The target was acyl-CoA thioesterase.

Target sequence: MSRLETVTEIAVRYAETDRMGVVHHSVYPVYFEVGRTDFFEQHLVHYDRMEQAGLMAPVIELQLQVEGAATYGDVLRLRTFPLWLKGVRLAMGYELHPRGSDVVLATGSTTHALLGPDRRPVHPRRFAELYGKLKEVFGE

Starting binder sequence: GLQEQEDRVDEIYEQAQELEKKAAAAGSEGGIPPAEAMSRALDYIDQLYDIMDESRDPKLKRRIAKIILKIAKKMGDNLNVAYVKEMLQ

Predicted complex (target, then binder):
């Protein structure tokens, strides 16, 4: 069964490139954040309730593999998809391509802690509707 | 029933203890990498949370929480340690 995914278009900005004209590796997590935000806005019906409840999902682990160069003037397509949901953690995956091409420019993943309004870890099972939807999104 | 739930908890805990032995042997024959061990431990912990939610017995719920705490501490999982300690207070 195919996993859910969101495709986000990203136009590379001049400020994002180094003096070689190549997107600096430190920029890719920002692209990932854009894609992750789009993904949850598109697929998580109660995403605004998560924010309103004060739930946070900060990144606690980042993995990045740069496979090819992206340069100023490129338009990129970022595929963002769920990897797993395990208790007080979830993980997202990312795959970056030039628009109109299947060439892989970068791949990556982020692992997130789930924190409550007091900034302490929380298992989402405490929010039955949200937890049900999260399980559905992650294919569980 | 209660006995089935207790048997499932015992089985999961035994599997987690065996996993800890394999993680301690990382780099040796029969060992596994720490990242893989953590991933498997998180799966066991989530199964234990599921049983806790199914149970109507407060004593079993508390026993499960203590088992999760032991597993999380052995694996260096500070997030589950913090969450479960608060449950147990």
């Amino acid at each position: 069964m195919s996993r859910l995914e969101t495709v986000t278009e990203i136009a590379v900005r001049y400020a994002e490139t180094d003096r070689m004209g190549v997107v600096h590796h430190s920029v890719y997590p920002v692209y990932f954040e854009v894609g992750r935000t789009d993904f949850f806005e598109q697929h998580l019906v109660h995403y605004d309730r998560m924010e309103q409840a004060g739930l946070m999902a900060p990144v606690i682990e980042l993995q990045l593999q740069v496979e090819g160069a992206a340069t100023y003037g490129d338009v990129l397509r970022l595929r963002t998809f769920p990897l797993w949901l395990k208790g007080v953690r979830l993980a997202m995956g990312y795959e970056l391509h030039p628009r109109g091409s299947d060439v892989v420019l970068a791949t990556g993943s982020t692992t997130h802690a789930l924190l409550g309004p007091d900034r302490r870890p929380v298992h989402p099972r405490r929010f039955a509707e949200l937890y049900g939807k999260l399980k559905e999104v992650f294919g569980e | 029933g209660l006995q089935e739930q207790e048997d499932r908890v015992d089985e999961i805990y035994e599997q987690a203890q065996e996993l800890e032995k394999k993680a301690a042997a990382a780099g040796s024959e029969g060992g596994i990498p720490p990242a893989e061990a953590m991933s498997r431990a998180l799966d066991y912990i989530d199964q234990l949370y599921d049983i806790m939610d199914e149970s109507r017995d407060p004593k079993l719920k508390r026993r499960i929480a203590k088992i999760i705490l032991k597993i999380a501490k052995k694996m260096g999982d500070n997030l589950n340690v913090a969450y479960v300690k608060e449950m147990l207070q």

All structures and binding changes described here were predicted by computer, not measured in the lab.

## Variant 1: Tyr83Glu

Carrying Tyr83Glu, the binder was probably much weaker than the current lead, the starting design. Tyr83, on binder helix 4, had rested against the target's loop residues Val88, Pro121, Val122 and His123. With glutamate, no reliable complex emerged, suggesting that a charged side chain was a poor substitute for a ring on this largely nonpolar patch.

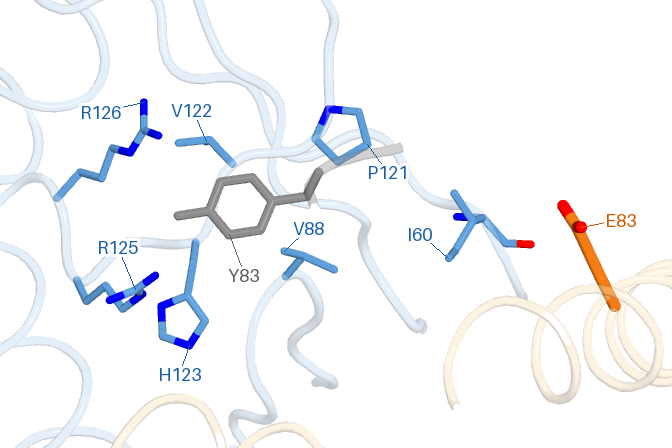
Tyr83Glu is overlaid on the lead's pose near target Val88, Pro121 and His123, with the old side chain gray, the new one orange and target residues blue. Throughout, dashed lines are the polar contacts of just the one model drawn; the text follows the consensus of the predictions, so the two can differ.

## Variant 2: Asp43Leu + Leu79Met

Probably, Asp43Leu + Leu79Met left the binder holding the target far less tightly. Asp43, on helix 2, had formed a salt bridge with target Lys86, while Leu79, on helix 4, lay against target Val88, Arg89, Ala113 and Pro121. The variant could not be placed with confidence. Either the lost charge or the longer, more flexible methionine could have been responsible.

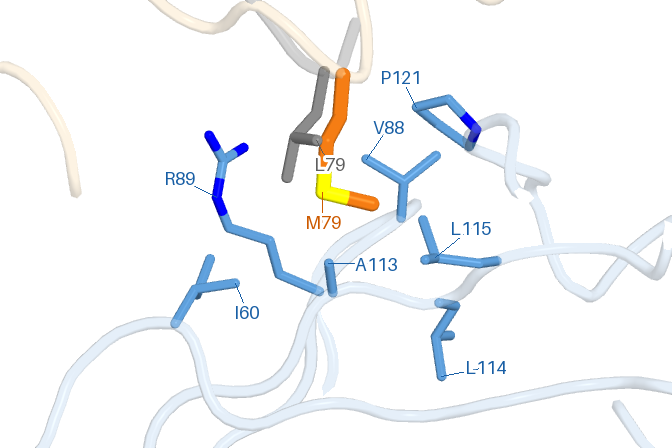
Leu79Met is overlaid on the lead's pose among target Val88, Arg89, Ala113 and Pro121.

## Variant 3: Leu79Arg + Tyr83Asp + Glu86Tyr

For Leu79Arg + Tyr83Asp + Glu86Tyr, predicted affinity was far below the current lead's. The mutations put charges at both nonpolar contacts, 79 and 83, and removed binder Glu86's salt bridge to target Arg120. Arg79 might also have repelled target Arg89, but the binding mode was uncertain and the effects could not be separated.

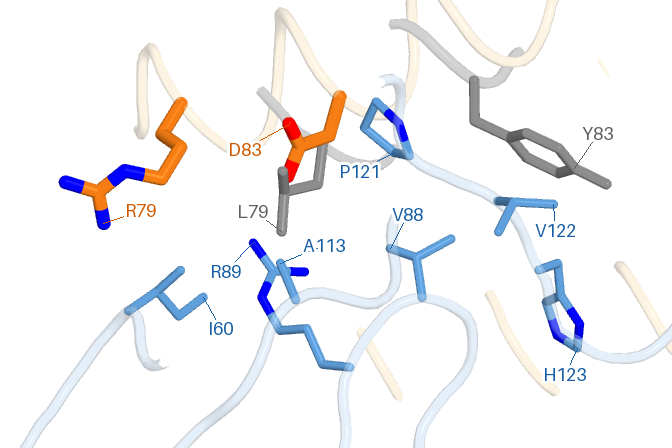
Tyr83Asp and Leu79Arg are overlaid on the lead's pose near target Val88, Arg89, Pro121 and His123.

## Variant 4: Ser39Asp + Tyr49Gln + Tyr83Lys

Ser39Asp + Tyr49Gln + Tyr83Lys made predicted binding much weaker. On helix 2, Ser39 had hydrogen-bonded to target Lys86, and Tyr49 had leaned on target His123 and Arg125. No dependable pose was found. Losing both aromatic rings, or bringing a lysine near the target's arginines, may have outweighed any attraction between Asp39 and target Lys86.

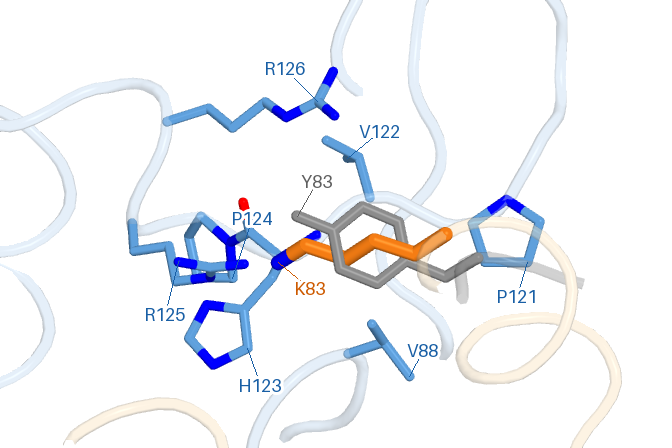
Tyr83Lys is overlaid on the lead's pose near target Val88, His123, Arg125 and Arg126.

## Variant 5: Asp77Trp

With Asp77Trp, the binder was probably far weaker than the current lead. Asp77, in a binder loop, had paired with Arg89 on a target strand. The bulky, neutral tryptophan gave no convincing complex. This single mutation suggested that the salt bridge mattered, although a poor fit of the ring could also have explained it.

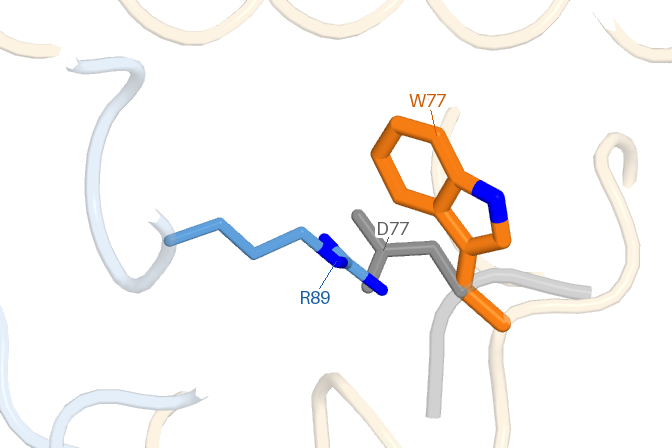
Asp77Trp is overlaid on the lead's pose beside target Arg89.

## Variant 6: Ser39Asp + Leu79Gln

Ser39Asp + Leu79Gln probably loosened binding greatly, and the binder's placement became uncertain. Glutamine put a polar amide where leucine had met target Val88, Ala113 and Pro121, side chains that offer no hydrogen bonds. That was a plausible cause, but the replacement of Ser39, which had bonded to target Lys86, could not be excluded.

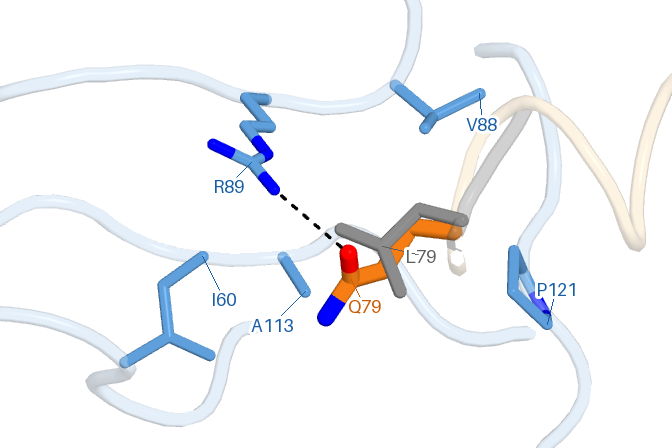
Leu79Gln is shown with target Val88, Arg89, Ala113 and Pro121.

## Variant 7: Leu42Met + Asp46Glu + Tyr83Met

The expected affinity of Leu42Met + Asp46Glu + Tyr83Met was similar to the current lead's, and the mutations were not kept. On helix 2, Met42 preserved leucine's contacts with target Lys86 and Arg89. Glu46 retained the hydrogen bond to target His123 but lost the one to the Gly87 backbone. Met83 still touched target Val88, Val122 and His123, though not Pro121. In this combination, a sizeable nonpolar side chain apparently could stand in for the ring.

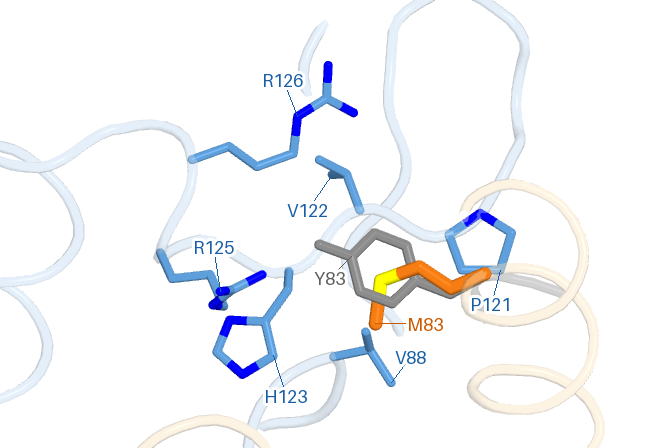
Tyr83Met is shown with target Val88, Pro121, Val122 and His123.

## Variant 8: Met87Glu

Met87Glu strengthened predicted binding, and this variant became the current lead. Met87, on helix 4, had only grazed target Arg125. Glutamate formed salt bridges with Arg125 and Arg126 on a target helix, and binder Tyr83 gained a hydrogen bond to Arg125. The gain likely came from matching an acid to this positive patch.

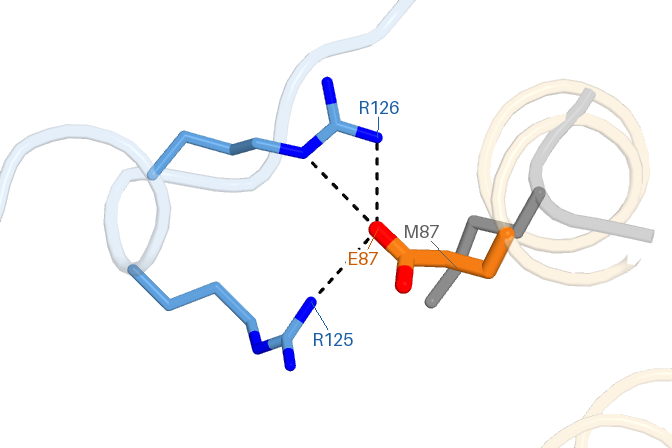
Met87Glu is shown with target Arg125 and Arg126.

## Variant 9: Asp43Tyr + Tyr49Gln + Leu79Gln

Carrying Asp43Tyr + Tyr49Gln + Leu79Gln, the binder was probably much weaker than the current lead. It gave up the salt bridge to target Lys86, the ring against target His123 and Arg125, and the leucine against target Val88. No trustworthy pose remained, and any of these losses could have contributed.

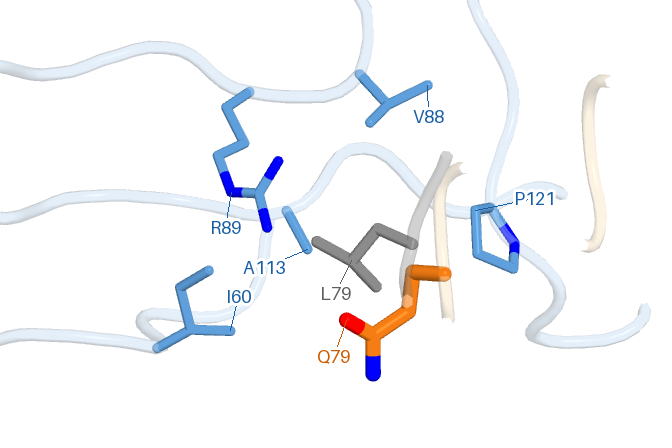
Leu79Gln is overlaid on the lead's pose among target Val88, Arg89, Ala113 and Pro121.

## Variant 10: Tyr83His

Probably, Tyr83His left the binder attached far less tightly. In the current lead, Tyr83 both covered the target's nonpolar loop patch and hydrogen-bonded to target Arg125 and Arg126. Histidine gave no well-defined complex. A ring alone was apparently not enough, perhaps because this one is smaller and more polar.

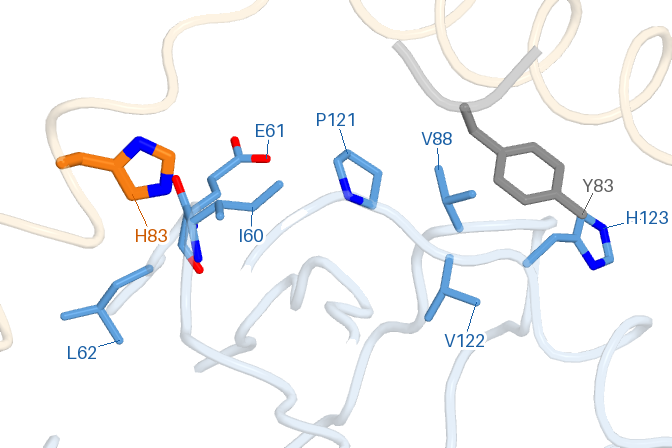
Tyr83His is overlaid on the lead's pose near target Val88, Pro121, Val122 and His123.

## Variant 11: Tyr83Gly

For Tyr83Gly, predicted affinity was far lower, with no reliable placement. Glycine left no side chain to cover target Val88, Pro121, Val122 and His123, and it also tends to destabilize helices. Since it added no charge, the result suggested that position 83 needed bulk in its own right.

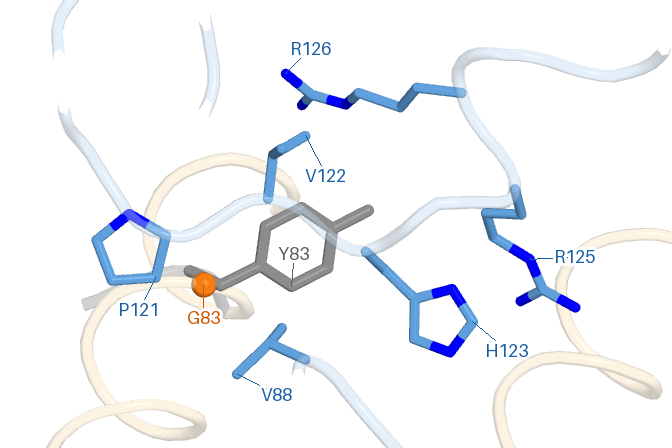
Tyr83Gly is shown with target Val88, Pro121, Val122 and His123.

## Variant 12: Leu79Ile

Leu79Ile made predicted binding weaker. Isoleucine reached the same target residues, Val88, Arg89, Ala113 and Pro121, and binder Asp53 even gained contact with target Arg125. The contacts therefore did not explain the decline. Isoleucine branches closer to the backbone and may have fitted this site less well.

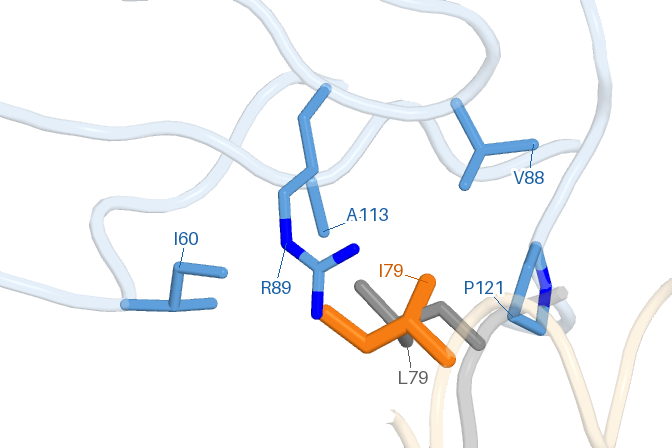
Leu79Ile is shown with target Val88, Arg89, Ala113 and Pro121.

## Variant 13: Tyr83Asp + Glu87Tyr

With Tyr83Asp + Glu87Tyr, the binder was probably far weaker than the current lead. Asp83 gained a salt bridge to target Arg126 and a hydrogen bond to the His123 backbone, but lost Pro121 and Arg125. Tyr87 hydrogen-bonded to target Arg125 and lay against Arg126, without glutamate's salt bridges. Binder Leu42 also lost touch with target Arg89. The ring and the acid evidently could not trade places.

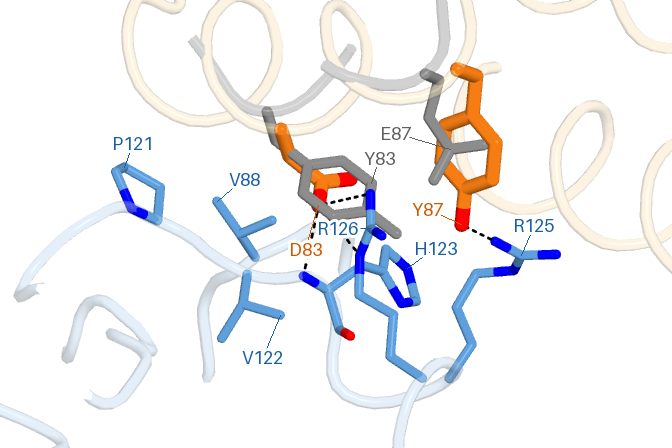
Tyr83Asp and Glu87Tyr are shown with target Val88, His123, Arg125 and Arg126.

## Variant 14: Asp53Lys + Leu79Phe + Tyr83Gln

Asp53Lys + Leu79Phe + Tyr83Gln probably loosened binding greatly. Asp53, on helix 2, had formed a salt bridge with target Arg125, which lysine would tend to repel. Phenylalanine may have crowded the leucine site, while glutamine offered the target's loop patch less nonpolar surface. With no credible pose, these explanations remained untested.

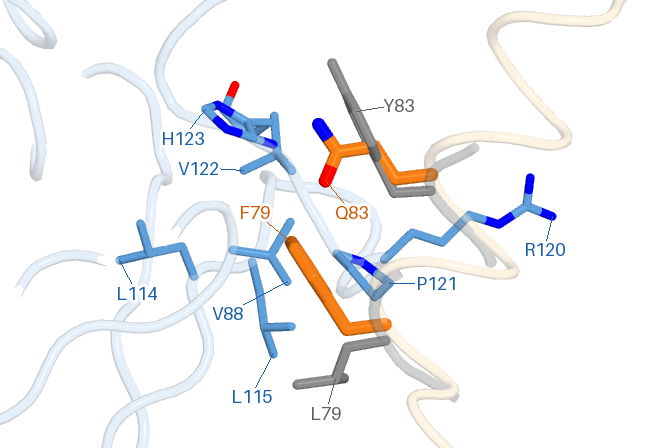
Tyr83Gln and Leu79Phe are overlaid on the lead's pose near target Val88, Pro121 and His123.

## Variant 15: Leu42Tyr + Asp43Gly + Glu87Phe

The expected affinity of Leu42Tyr + Asp43Gly + Glu87Phe was much lower, and its position on the target was unresolved. The mutations removed the acids paired with target Lys86, Arg125 and Arg126, and put a large ring where leucine had met target Lys86 and Arg89. Lost charge pairing was a likely contributor, though no mutation was isolated.

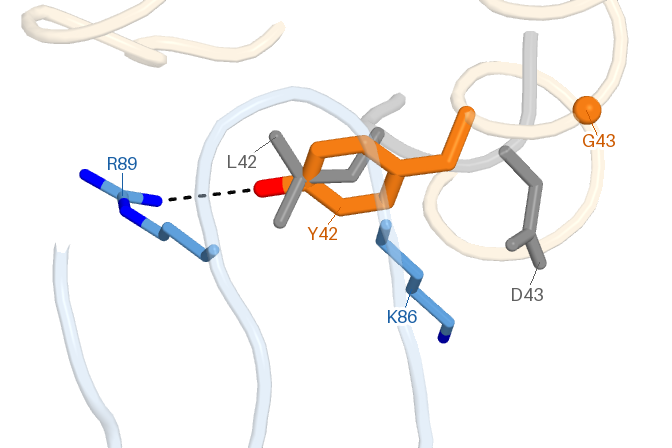
Leu42Tyr and Asp43Gly are shown with target Lys86 and Arg89.

## Variant 16: Ala82Ile + Glu86Asp

Ala82Ile + Glu86Asp made predicted binding stronger, and both helix 4 mutations passed into the current lead. Ile82 kept alanine's contact with target Pro121 while offering more nonpolar surface. The shorter Asp86 preserved the salt bridge to target Arg120 but no longer sat near the like charge of target Asp118. Better packing, less repulsion or both could have explained the gain.

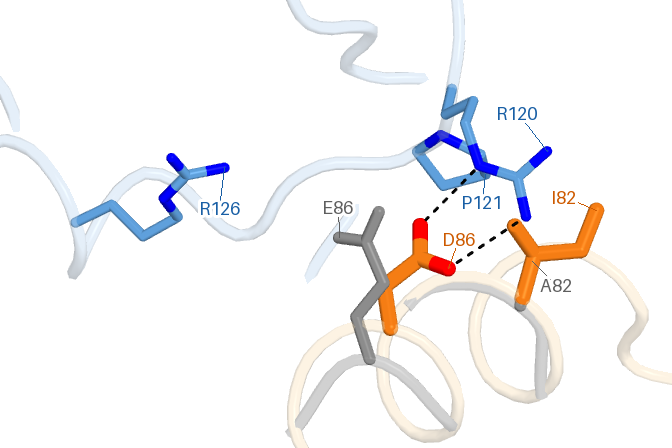
Glu86Asp and Ala82Ile are shown with target Arg120, Pro121 and Arg126.

## Variant 17: Leu42Ile

Carrying Leu42Ile, the binder was probably stronger, and it became the current lead. In the previous lead, Leu42 had touched only target Arg89, whereas isoleucine reached Lys86 as well. Its shape may have better suited the hydrocarbon stems of these basic residues. The same substitution had lowered predicted affinity at position 79, so its value depended on the site.

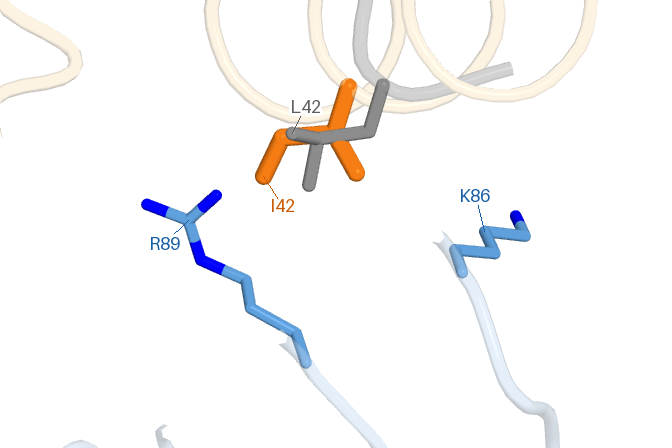
Leu42Ile is shown with target Lys86 and Arg89.

## Variant 18: Ile42Leu + Asn80Pro + Ile82Val

Probably, Ile42Leu + Asn80Pro + Ile82Val left the binder holding on far less tightly, and no clear pose emerged. The mutations undid the gain at 42 and shortened the side chain against target Arg120 and Pro121. Asn80 had merely brushed target Val88 and Arg89, but proline lacks a backbone amide hydrogen and could have distorted helix 4. That cause was not tested alone.

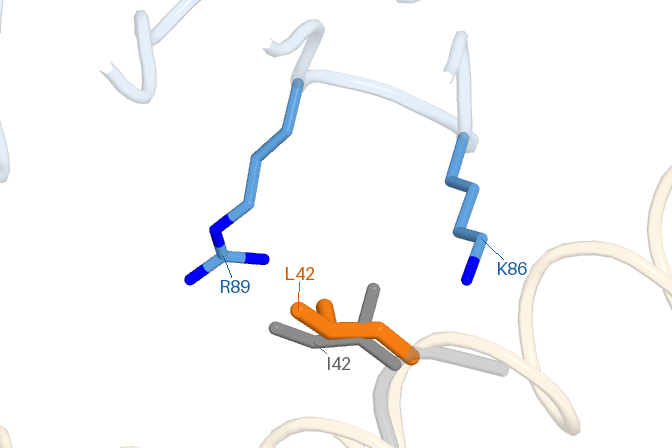
Ile42Leu is overlaid on the lead's pose beside target Lys86 and Arg89.

## Variant 19: Ala24Glu + Ala35Lys + Met52Gln

For Ala24Glu + Ala35Lys + Met52Gln, predicted affinity was higher, making this the current lead. On helix 2, Lys35 formed a salt bridge with target Glu61, where alanine had made no lasting contact. Gln52 turned methionine's glancing contact with target Arg125 into a hydrogen bond. Position 24, on helix 1, had no persistent target contact before or after. The new polar pairs may have outweighed the loss of binder Glu87's bridge to target Arg126, but their shares were unknown.

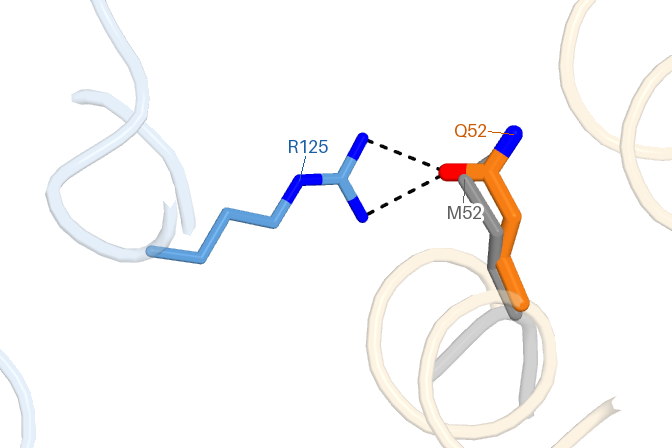
Met52Gln is shown with target Arg125.

## What the predictions favored

Variant 19 was the best design overall, with a confidently modelled interface and far stronger predicted binding than the start. It carried Ala24Glu + Ala35Lys + Leu42Ile + Met52Gln + Ala82Ile + Glu86Asp + Met87Glu.

Final binder sequence: GLQEQEDRVDEIYEQAQELEKKAEAAGSEGGIPPKEAMSRAIDYIDQLYDIQDESRDPKLKRRIAKIILKIAKKMGDNLNVIYVKDELQ

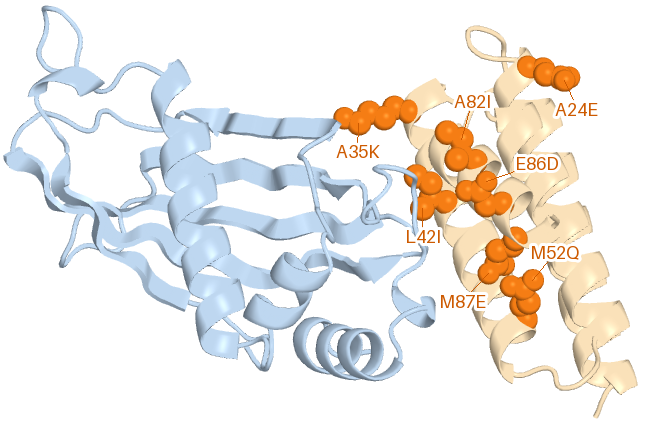
The final complex is shown with the target pale blue, the binder pale orange and side chains that differ from the start as orange spheres.

The predictions favored well-fitted nonpolar side chains on binder helices 2 and 4. Position 83 needed a large, mostly nonpolar residue against target Val88 and Pro121 through His123: tyrosine served, and methionine was tolerated in one combination. Leucine was preferred at 79, against target Arg89, Ala113 and Pro121, and isoleucine at 42, against target Lys86 and Arg89. Ile82 beside target Pro121 belonged to a favorable pair, and Tyr49 remained against target His123 and Arg125.

Around these contacts, the predictions favored acids facing the target's basic residues: binder Asp43 at Lys86, Asp77 at Arg89, Asp86 at Arg120, and Asp53 and Glu87 at Arg125. Single mutations supported only Asp77 and Glu87 directly. Binder Asp46 bonded to the target's Gly87 backbone, while Lys35 at target Glu61 and Gln52 at target Arg125 arrived together in an improved variant.

The predictions argued against glycine or charged or small polar residues at 83, replacing Leu79, and removing the acids that formed salt bridges. On weaker evidence, they also disfavored proline in helix 4.